This is a computational design story about a 92-residue minibinder and its target, the putative ATP-dependent zinc protease domain-containing protein from Sulfurovum. Every structure and every outcome below is a computational estimate, not a measurement.

Target sequence: MILSMRWHYNLLFLLLLNTVSFAENKANSGLIHEQNSTFENLNTEKPDVKMIIGEIENIRLIPPNVILKARIDTGAKTTSIDARNITAFERDGKLWVRFVCVAGEKEHTLERKVIKTVQIKRHGKKAQNRYVINMRIILGNVSQLIHVNLNDRKSYTYPVLIGRNLLRDYFIVDVSKKHQLKPKKLAK

Starting design: SFLEKEETAEKVGDEFFDELQAGDVNEDEYKTILRKYVKKFSDKMGYSEKIFNKLWKVNKKYSKRMYKAYKTGNEDKFLQIVMDIEMDLLEQ

The two are predicted to dock like this:
């Protein structure tokens, strides 16, 4: 039980390494220190050749490091994930959201900093306000930190809707195919 | 090479975890050991004191929550904290 946390401590230092290495590369490109440094997303490098995926794929969602089925939807601008019991709260003077992520028989309570709130228009329904958070999603061997909006997707077939914000520059969708990729495990 | 740096980062993580497992640490001891290994990591990477201070400032902010997640074996919470640390560093 406690032994299973070893890779979490490995991950901590791998992430520290990656963030400092990114800052060093940015400084070598001529950026000046006068402002606070901002590290950019540590996404997988954009490929020379886009990867072909199907209309339904498994993804890894981090946190909480689970596999979820996703509908791949080129008609959606943004990615959405199933979230239950969505409750806002304040932490250190900033807006946070608590919600439950359901993966099979397990439930994971997550707390994430809110990046923004967006209004989503729904056909035939009143517009809905949704919290947007950062999540890391792994699709195949591509890892991206992206904005996802939270929605109760209990009535939908798939708990995740992958939008263009994840697909752009990385993937081509072949609607005749399904489950073309297995998500890479975190920390190898 | 960068691969060697990744291996070093993993070894520091192993050593930190091994030290935590060697005893029954309290919150203050956890924070002290955390600082020790952030410093060891920084030294092994050849980072300046300025970089070490930035890394420690962010890790220190989360030390109490990391301790609580460790003591309760709450893997999900610990992973969330690690991701929060990443986000804080990216925003600096």
């Amino acid at each position: 039980m406690i032994l299973s946390m070893r890779w979490h401590y490995n991950l901590l230092f791998l992430l520290l390494l990656n963030t400092v290495s990114f800052a060093e590369n940015k400084a070598n490109s001529g950026l000046i220190h006068e402002q606070n440094s901002t590290f950019e997303n540590l996404n997988t490098e954009k490929p020379d050749v886009k990867m072909i995926i199907g209309e339904i794929e498994n993804i890894r969602l981090i946190p909480p490091n689970v596999i979820l089925k996703a509908r791949i939807d080129t008609g959606a601008k943004t990615t959405s994930i199933d979230a239950r019991n969505i409750t806002a709260f304040e932490r250190d003077g900033k807006l946070w959201v608590r919600f439950v992520c359901v993966a099979g028989e397990k439930e994971h309570t997550l707390e994430r900093k809110v990046i923004k709130t967006v209004q989503i228009k729904r056909h035939g329904k009143k517009a809905q306000n949704r919290y947007v958070i950062n999540m890391r999603i792994i699709l195949g061997n591509v890892s991206q930190l992206i904005h996802v909006n939270l929605n109760d997707r209990k009535s939908y077939t798939y708990p995740v809707l992958i939008g263009r914000n994840l697909l752009r520059d990385y993937f081509i969708v072949d609607v005749s195919k399904k489950h073309q990729l297995k998500p890479k495990k975190l920390a190898k | 090479s960068f691969l060697e740096k990744e291996e070093t980062a993993e070894k520091v993580g192993d050593e930190f975890f091994d030290e935590l497992q060697a005893g029954d640490v309290n919150e203050d001891e956890y924070k002290t050991i955390l600082r020790k290994y952030v410093k060891k990591f920084s030294d092994k990477m050849g980072y300046s004191e300025k970089i070490f201070n930035k890394l420690w400032k962010v890790n220190k902010k989360y030390s109490k929550r990391m301790y609580k997640a460790y003591k309760t074996g709450n893997e999900d919470k610990f992973l969330q904290i690690v991701m929060d640390i990443e986000m804080d560093l990216l925003e600096q």

The starting design is a bundle of four helices, modelled against two neighboring surfaces. Helix 1 lies along the target's N-terminal helix, where Phe16 and Phe17 pack around target Tyr9 and Asp14 and Asp18 pair with target Arg6. Helices 2 and 3 cover the next stretch of that helix, around target Phe13, Leu16, Leu17 and Val20. Helix 4 runs between the helix and the target's strands, with nonpolar residues such as Val82 facing target leucines and charged or polar ones such as Lys77, Gln80 and Glu86 meeting the strands.

### Trial 1: Y30L/M45N/I85W/Q92N

Problem: Can helix 2 trade a tyrosine for leucine and a methionine for asparagine, while helix 4 takes a bulky tryptophan at 85 and the C-terminal Gln92 becomes asparagine?

Solution: The set is strongly disfavored by the calculation, and the parent sequence stays. Tyr30 had hydrogen-bonded to target Tyr9, and Met45 had packed on target Leu17. Leucine cannot make that hydrogen bond, and asparagine is a poor partner for a leucine, which may contribute. The model finds no dependable placement for the variant, so its new contacts can't be read.

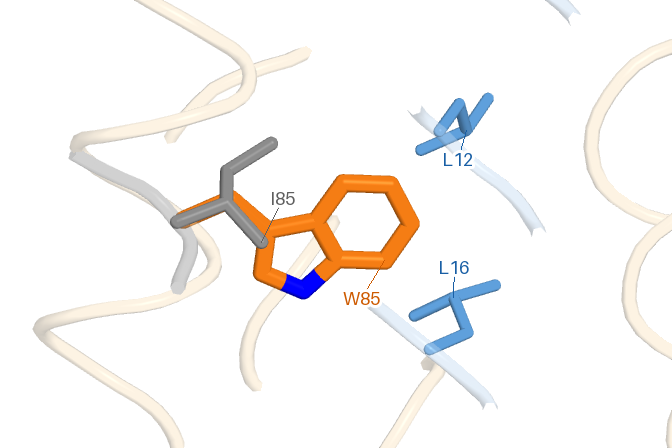
I85W, with the old side chain in gray, the new one in orange and target Leu12 and Leu16 in blue. Only one of the repeated predictions is pictured each time, with dashes for its possible hydrogen bonds; the text follows the consensus of the predictions, so the two can differ.

### Trial 2: V12L/Y47F/V82A

Problem: What happens when three mutations adjust nonpolar bulk, with a larger residue at 12 in helix 1, a tyrosine without its hydroxyl at 47 in a loop, and a smaller residue at 82 in helix 4?

Solution: The calculation is neutral, so the parent sequence is kept. Val82 had packed on target Leu11, Leu12 and Leu15; alanine only grazes Leu15, probably because it is smaller. Leu12 touches target Phe13 more lightly than valine did, while Phe47 still packs on target Val20. The contacts thin out, yet the ranking hardly moves, and they don't explain why.

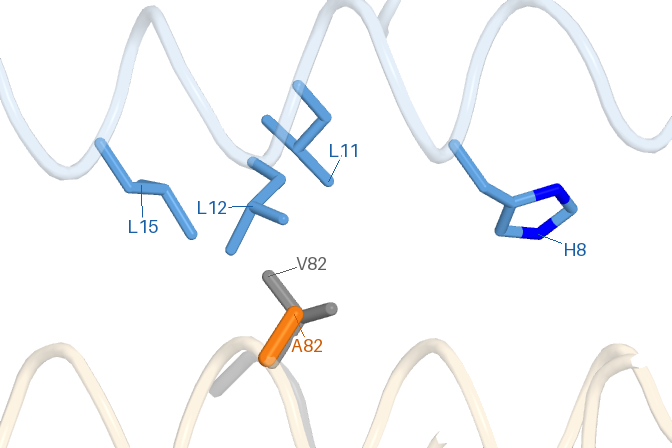
V82A beside target His8, Leu11, Leu12 and Leu15.

### Trial 3: E6Q/E10I/F17Y/M87E

Problem: Helix 1 loses two negative charges, to glutamine and isoleucine, and gains a hydroxyl at 17, while helix 4 swaps a methionine for glutamate at 87. Does the exchange pay?

Solution: It is favored by the calculation, and all four mutations enter the parent sequence. Glu87 forms a salt bridge with target Arg112 and a hydrogen bond to target Asn134, where Met87 had packed on Asn134 and Leu145. Ile10 keeps its backbone hydrogen bond to target Asn10 and its packing on Leu14. Tyr17 still packs on target Met5, Arg6 and Tyr9. An acid facing an arginine is a plausible source of the gain, but no variant separates the four.

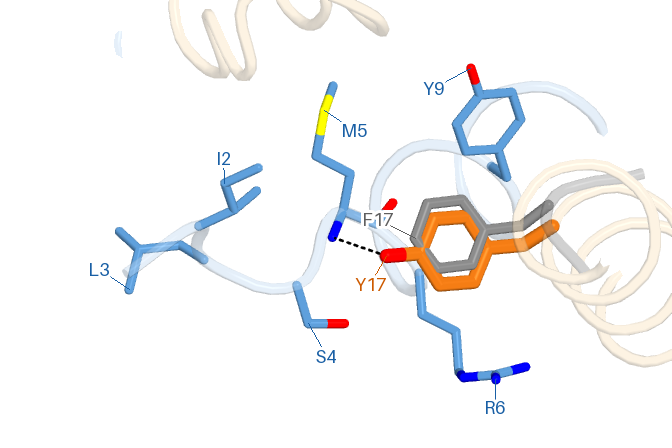
F17Y among target residues Ile2 to Arg6 and Tyr9.

### Trial 4: A9K/Y17E/E75V

Problem: Can helix 1 carry a lysine at 9 and a glutamate at 17, if helix 4 gives up its charge at 75 for valine?

Solution: This one comes out neutral, and the parent sequence is unchanged. The binder shifts on the target. Lys9 leaves target Phe13 and Leu14, packs on Leu15 and hydrogen-bonds to the backbone of Asn18. Glu17 loses Met5, Arg6 and Tyr9 and packs on Trp7 instead, while Val75 moves from His8 to Tyr9. New contacts may offset the lost ones.

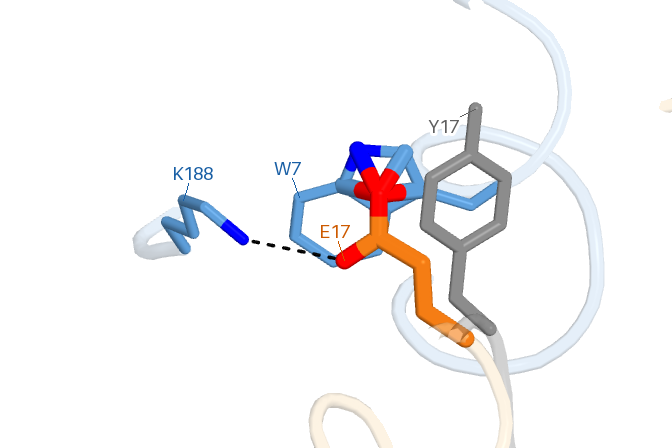
Y17E, with the old binder laid onto the new pose, near target Trp7 and Lys188.

### Trial 5: D14A/Y17R/E75K/E87Q

Problem: Three acids on helices 1 and 4 are neutralized or reversed, and Tyr17 becomes arginine. Does the interface tolerate so much lost negative charge?

Solution: The calculation strongly disfavors it, leaving the parent sequence in place. Asp14 had paired with target Arg6 and hydrogen-bonded to Asn10; Ala14 does neither. Gln87 packs on target Ile115 and Asn134 but has no salt bridge with Arg112. The binder adopts a different pose, in which Arg17 reaches Asn18, Thr19 and Phe22, and Lys75 pairs with Glu24. Losing acids that faced target arginines is a likely part of the cost.

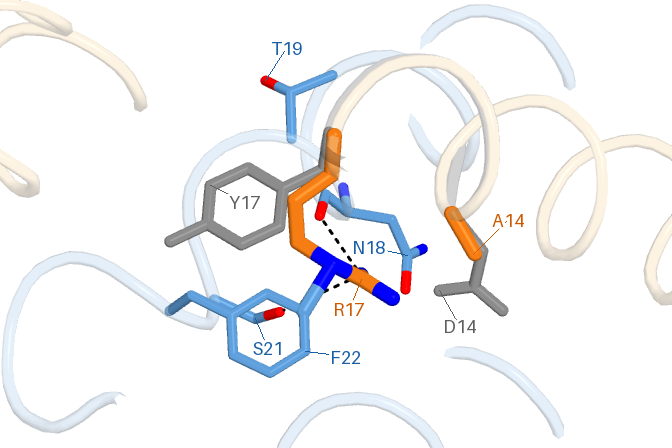
Y17R and D14A, with the old binder laid onto the new pose, near target Asn18, Thr19, Ser21 and Phe22.

### Trial 6: L20M/Y47F/L89I/Q92Y

Problem: Do four gentle swaps matter, two of them between similar aliphatic side chains at 20 and 89, one removing a hydroxyl at 47, and one adding an aromatic ring at the C-terminus?

Solution: They are disfavored by the calculation, and none is carried forward. Phe47 packs on target Val20 and Glu24 just as Tyr47 did, Ile89 stays on Thr19, and Tyr92 finds no lasting partner. The visible change is at target Tyr9, where Met20 makes lighter contact than Leu20 and Tyr70 lets go. That thinner packing may account for the drop.

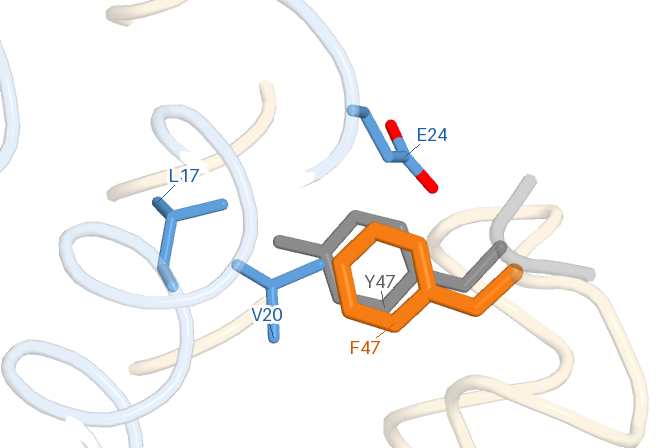
Y47F beside target Leu17, Val20 and Glu24.

### Trial 7: F2Y/K77E/M83E/I85L

Problem: Could a tyrosine at the start of helix 1 and two new glutamates on helix 4, with leucine at 85, find better partners?

Solution: The combination is disfavored by the calculation, so the parent sequence stands. There are gains: Tyr2 keeps target Leu17 and adds Glu45 and a hydrogen bond to Asn18, and Glu83 pairs with Arg112. But Met83's packing on target Ile62 goes, as does Asp76's hydrogen bond to His108. Leu85 still makes only light contact. Glu77 has no steady partner, plausibly because the nearby target residue, Glu111, is also negative.

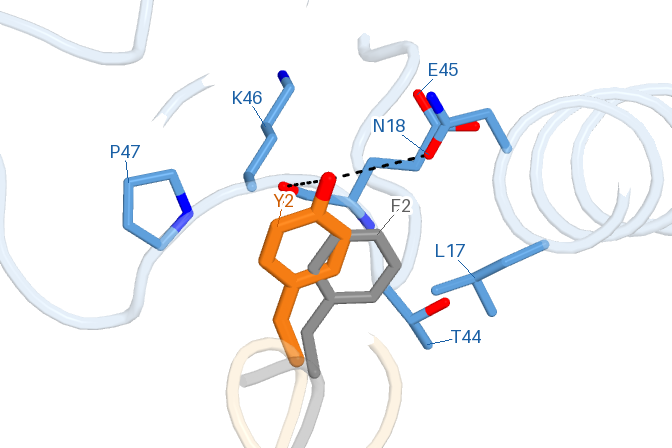
F2Y, with the old binder laid onto the new pose, near target Leu17, Asn18 and Thr44 to Pro47.

### Trial 8: D14E/R65D/L79H/Q80I

Problem: One acid is lengthened at 14, a charge is reversed at 65 in helix 3, and helix 4 exchanges leucine for histidine and glutamine for isoleucine. Can the binder still dock?

Solution: It is strongly disfavored by the calculation, and the parent sequence holds. No trustworthy pose emerges, so only the old contacts can be discussed. Leu79 had packed on target Ile62, Pro63, Pro64 and Asn65, and Gln80's side chain had hydrogen-bonded to the backbone of Thr109 and Glu111. Isoleucine cannot form those bonds, which is one possible reason among four changes.

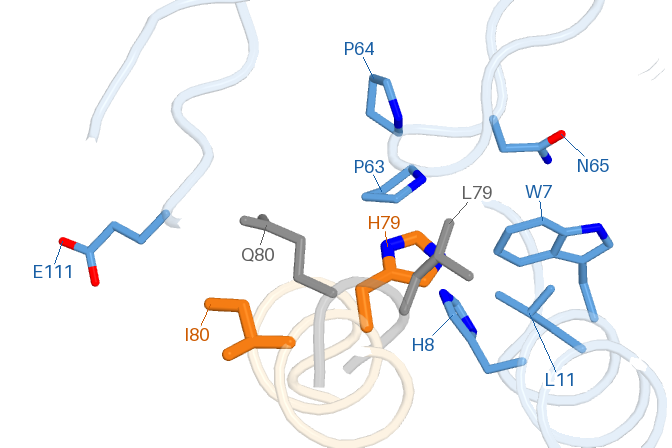
L79H and Q80I near target His8, Pro63, Pro64, Asn65 and Glu111.

### Trial 9: F2R/F41M/N59V

Problem: What if Phe2 becomes arginine, Phe41 becomes the more flexible methionine, and Asn59 in helix 3 becomes valine?

Solution: The trio is favored by the calculation and joins the parent sequence. Met41 keeps the packing of Phe41 on target Phe13, Leu16 and Leu17. Val59 now packs on Leu16, which asparagine only brushed. Arg2 gives up Leu17 and has no steady contact. Elsewhere, Ala9 reaches Leu17, and Tyr37 and Val38 reach Phe13, while Asp88 loses its salt bridge with Lys113. Fuller nonpolar packing probably helps, though the mutations are not tested apart.

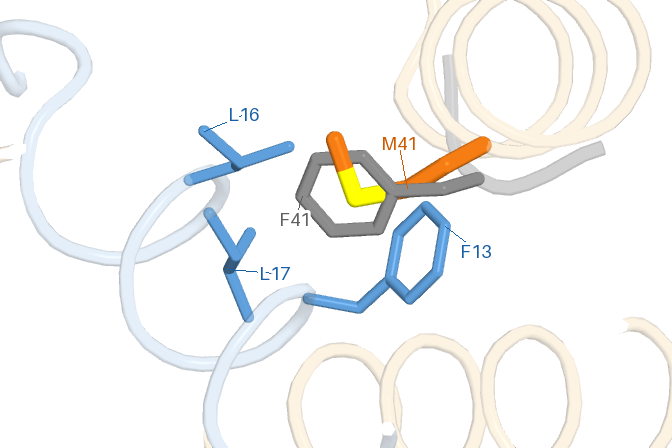
F41M against target Phe13, Leu16 and Leu17.

### Trial 10: Y30F/D76Y/E86A/E87D

Problem: Can Tyr30 lose only its hydroxyl while helix 4 loses acids at 76 and 86 and shortens the one at 87?

Solution: The answer is strongly disfavored by the calculation, and nothing is adopted. The model cannot place this variant reliably. In the parent sequence, Tyr30 hydrogen-bonds to target Tyr9, Asp76 to His108, and Glu86 and Glu87 form salt bridges with Arg136 and Arg112. Phenylalanine and alanine cannot replace those polar links, a likely contribution to the loss.

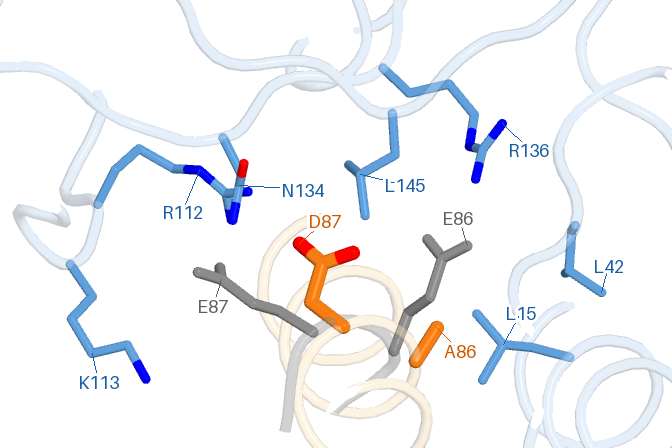
E86A and E87D, laid onto the earlier design's pose, near target Arg112, Asn134 and Arg136.

### Trial 11: V12I/D14Y/Y70N/Q80I

Problem: Does helix 1 accept a tyrosine in place of Asp14, alongside isoleucines at 12 and 80 and an asparagine at 70?

Solution: The set is strongly disfavored by the calculation; the parent sequence remains. Tyr14 still hydrogen-bonds to target Asn10 and packs on Arg6, but the salt bridge is gone. Ile80 keeps its packing on Pro63 and Leu110 yet loses both hydrogen bonds to the target backbone. Ile12 and Asn70 hold their old packing partners. Lost polar pairing, rather than lost packing, is the more likely problem.

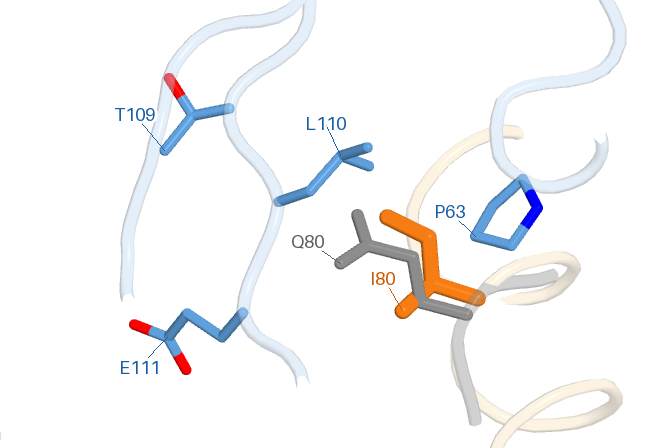
Q80I beside target Pro63, Thr109, Leu110 and Glu111.

### Trial 12: K54I/E75L/E87M

Problem: Can three charged residues, one on helix 3 and two on helix 4, be replaced with nonpolar ones?

Solution: This is strongly disfavored by the calculation, so the charges stay. Ile54 packs on target Phe39 but loses the hydrogen bond to Thr38. Met87 packs on Asn134 and Leu145 but has no salt bridge with Arg112. Leu75 touches the same Met5 and His8 as Glu75 did. The lost polar contacts at 54 and 87 are plausible causes.

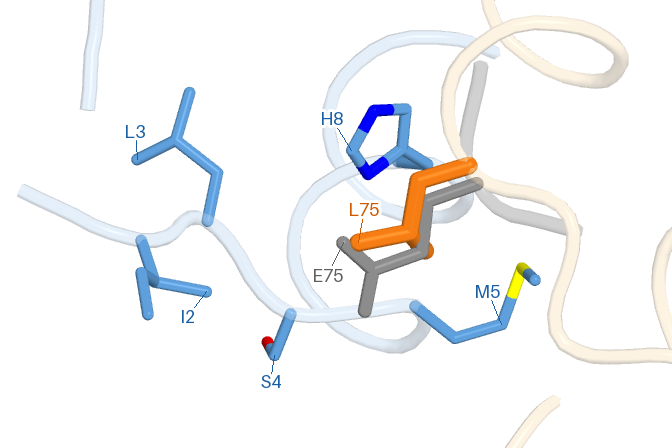
E75L near target Ile2 to Met5 and His8.

### Trial 13: D18M/I51L/Q80N

Problem: Is a shorter amide enough at 80, with methionine replacing Asp18 and leucine replacing Ile51?

Solution: The calculation strongly disfavors the change, and the parent sequence is retained. Asn80 still bonds to the backbone of target Glu111 and packs on Pro63, but loses Thr109 and Leu110, as might be expected of a shorter side chain. Met18 has no steady contact where Asp18 paired with Arg6. Leu51 actually packs better, on Val20 and Glu24.

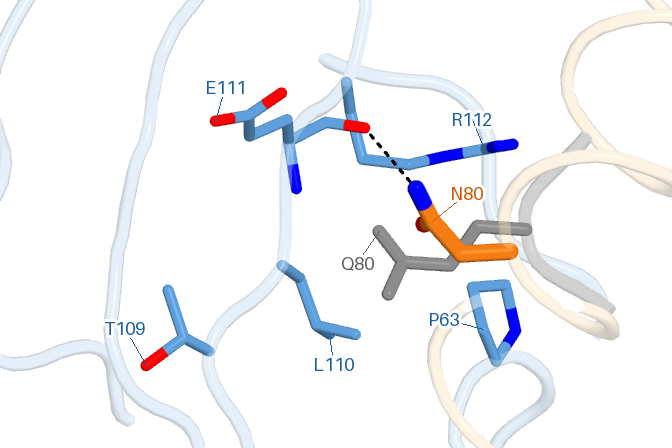
Q80N beside target Pro63 and the stretch from Thr109 to Arg112.

### Trial 14: M41W/Y70L/E87T

Problem: Would a large aromatic at 41 fill more space, with Tyr70 reduced to leucine and Glu87 to threonine?

Solution: It is strongly disfavored by the calculation and is not kept. Trp41 holds target Phe13, Leu16 and Leu17 and adds Val20, yet the neighboring contacts of Ala9, Tyr37 and Val38 vanish, perhaps because the larger ring crowds them. Leu70 only skims Met5 and Tyr9, and Thr87 loses both Arg112 and Asn134.

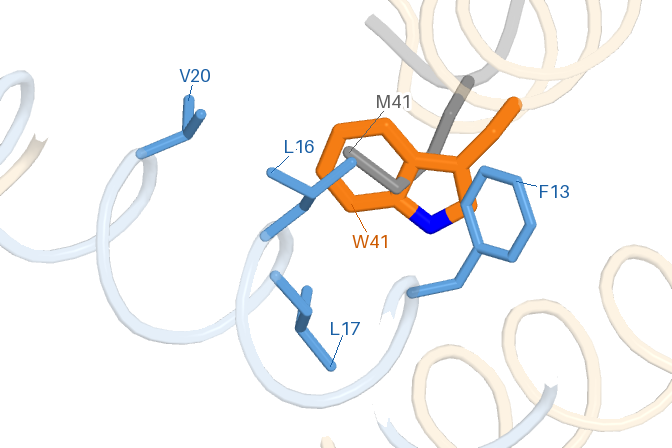
M41W against target Phe13, Leu16, Leu17 and Val20.

### Trial 15: E7I/T8A/F78L/D84S

Problem: Helix 1 changes at two positions, 7 and 8, while helix 4 trades phenylalanine for leucine at 78 and aspartate for serine at 84. Is anything important given up?

Solution: The four mutations are favored by the calculation and become part of the parent sequence. Leu78 packs on the same target Met5, His8 and Tyr9 as Phe78. Ser84 gives up a salt bridge with Arg112 and most of its contact with Trp96. Positions 7 and 8 have no steady target contact before or after. Small gains and losses appear elsewhere, and the contacts do not clearly explain the improvement.

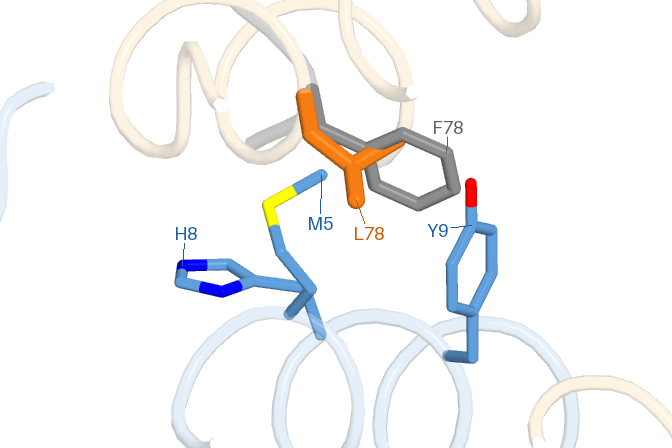
F78L among target Met5, His8 and Tyr9.

### Trial 16: A69M/N74M/M83I/E91H

Problem: Can methionines at 69 and 74 add grip, with a branched isoleucine at 83 and a histidine at 91?

Solution: The group is strongly disfavored by the calculation, and the parent sequence stands. Both new methionines merely graze target Met5, as the old residues did. Ile83 keeps Ile62 and Pro63 but exchanges Arg136 for Arg112. His91 loses the salt bridge Glu91 made with Lys113, a plausible cost. Lys77 also loses Glu111, and Leu90 and Gln92 lose Phe39.

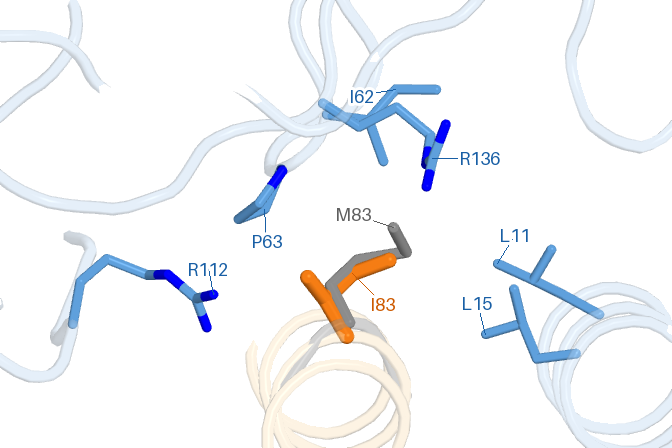
M83I near target Ile62, Pro63, Arg112 and Arg136.

### The final design

The best design is the parent sequence that emerged from trial 15, strongly favored over the starting design by the calculation.

Final design: SRLEKQIAAIKVGDEFYDELQAGDVNEDEYKTILRKYVKKMSDKMGYSEKIFNKLWKVVKKYSKRMYKAYKTGNEDKLLQIVMSIEEDLLEQ

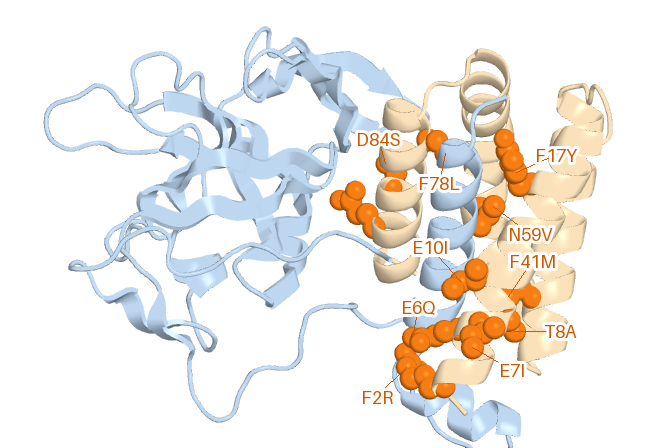
The whole final complex, with the target in pale blue, the binder in pale orange and the side chains that differ from the start as orange spheres.

### What this target wants from a binder

The predictions favor a binder that is nonpolar toward the target's N-terminal helix and carefully charged at its edges. Medium-sized nonpolar residues suit positions 41, 59 and 78, which meet target Leu16, Phe13, Met5 and their neighbors. Methionine at 41 sits in a favored set, tryptophan in a disfavored one.

Acids at 14 and 18 face target Arg6, and every set that replaces either one is strongly disfavored. Glu87, near Arg112 and Asn134, follows the same pattern, as do Tyr30 with its hydrogen bond to Tyr9 and Gln80 with its hold on the strand backbone. Glu86 and Glu91, facing Arg136 and Lys113, look worth keeping on thinner evidence. All these changes came in groups, so no single residue is proven essential.

Not every contact counts equally. Losing the Asp84 salt bridge is compatible with a favored set, and Tyr17 can become glutamate in a neutral one. What the predictions advise against is trading polar partners of the strands for nonpolar bulk, or adding size without checking that neighboring contacts survive.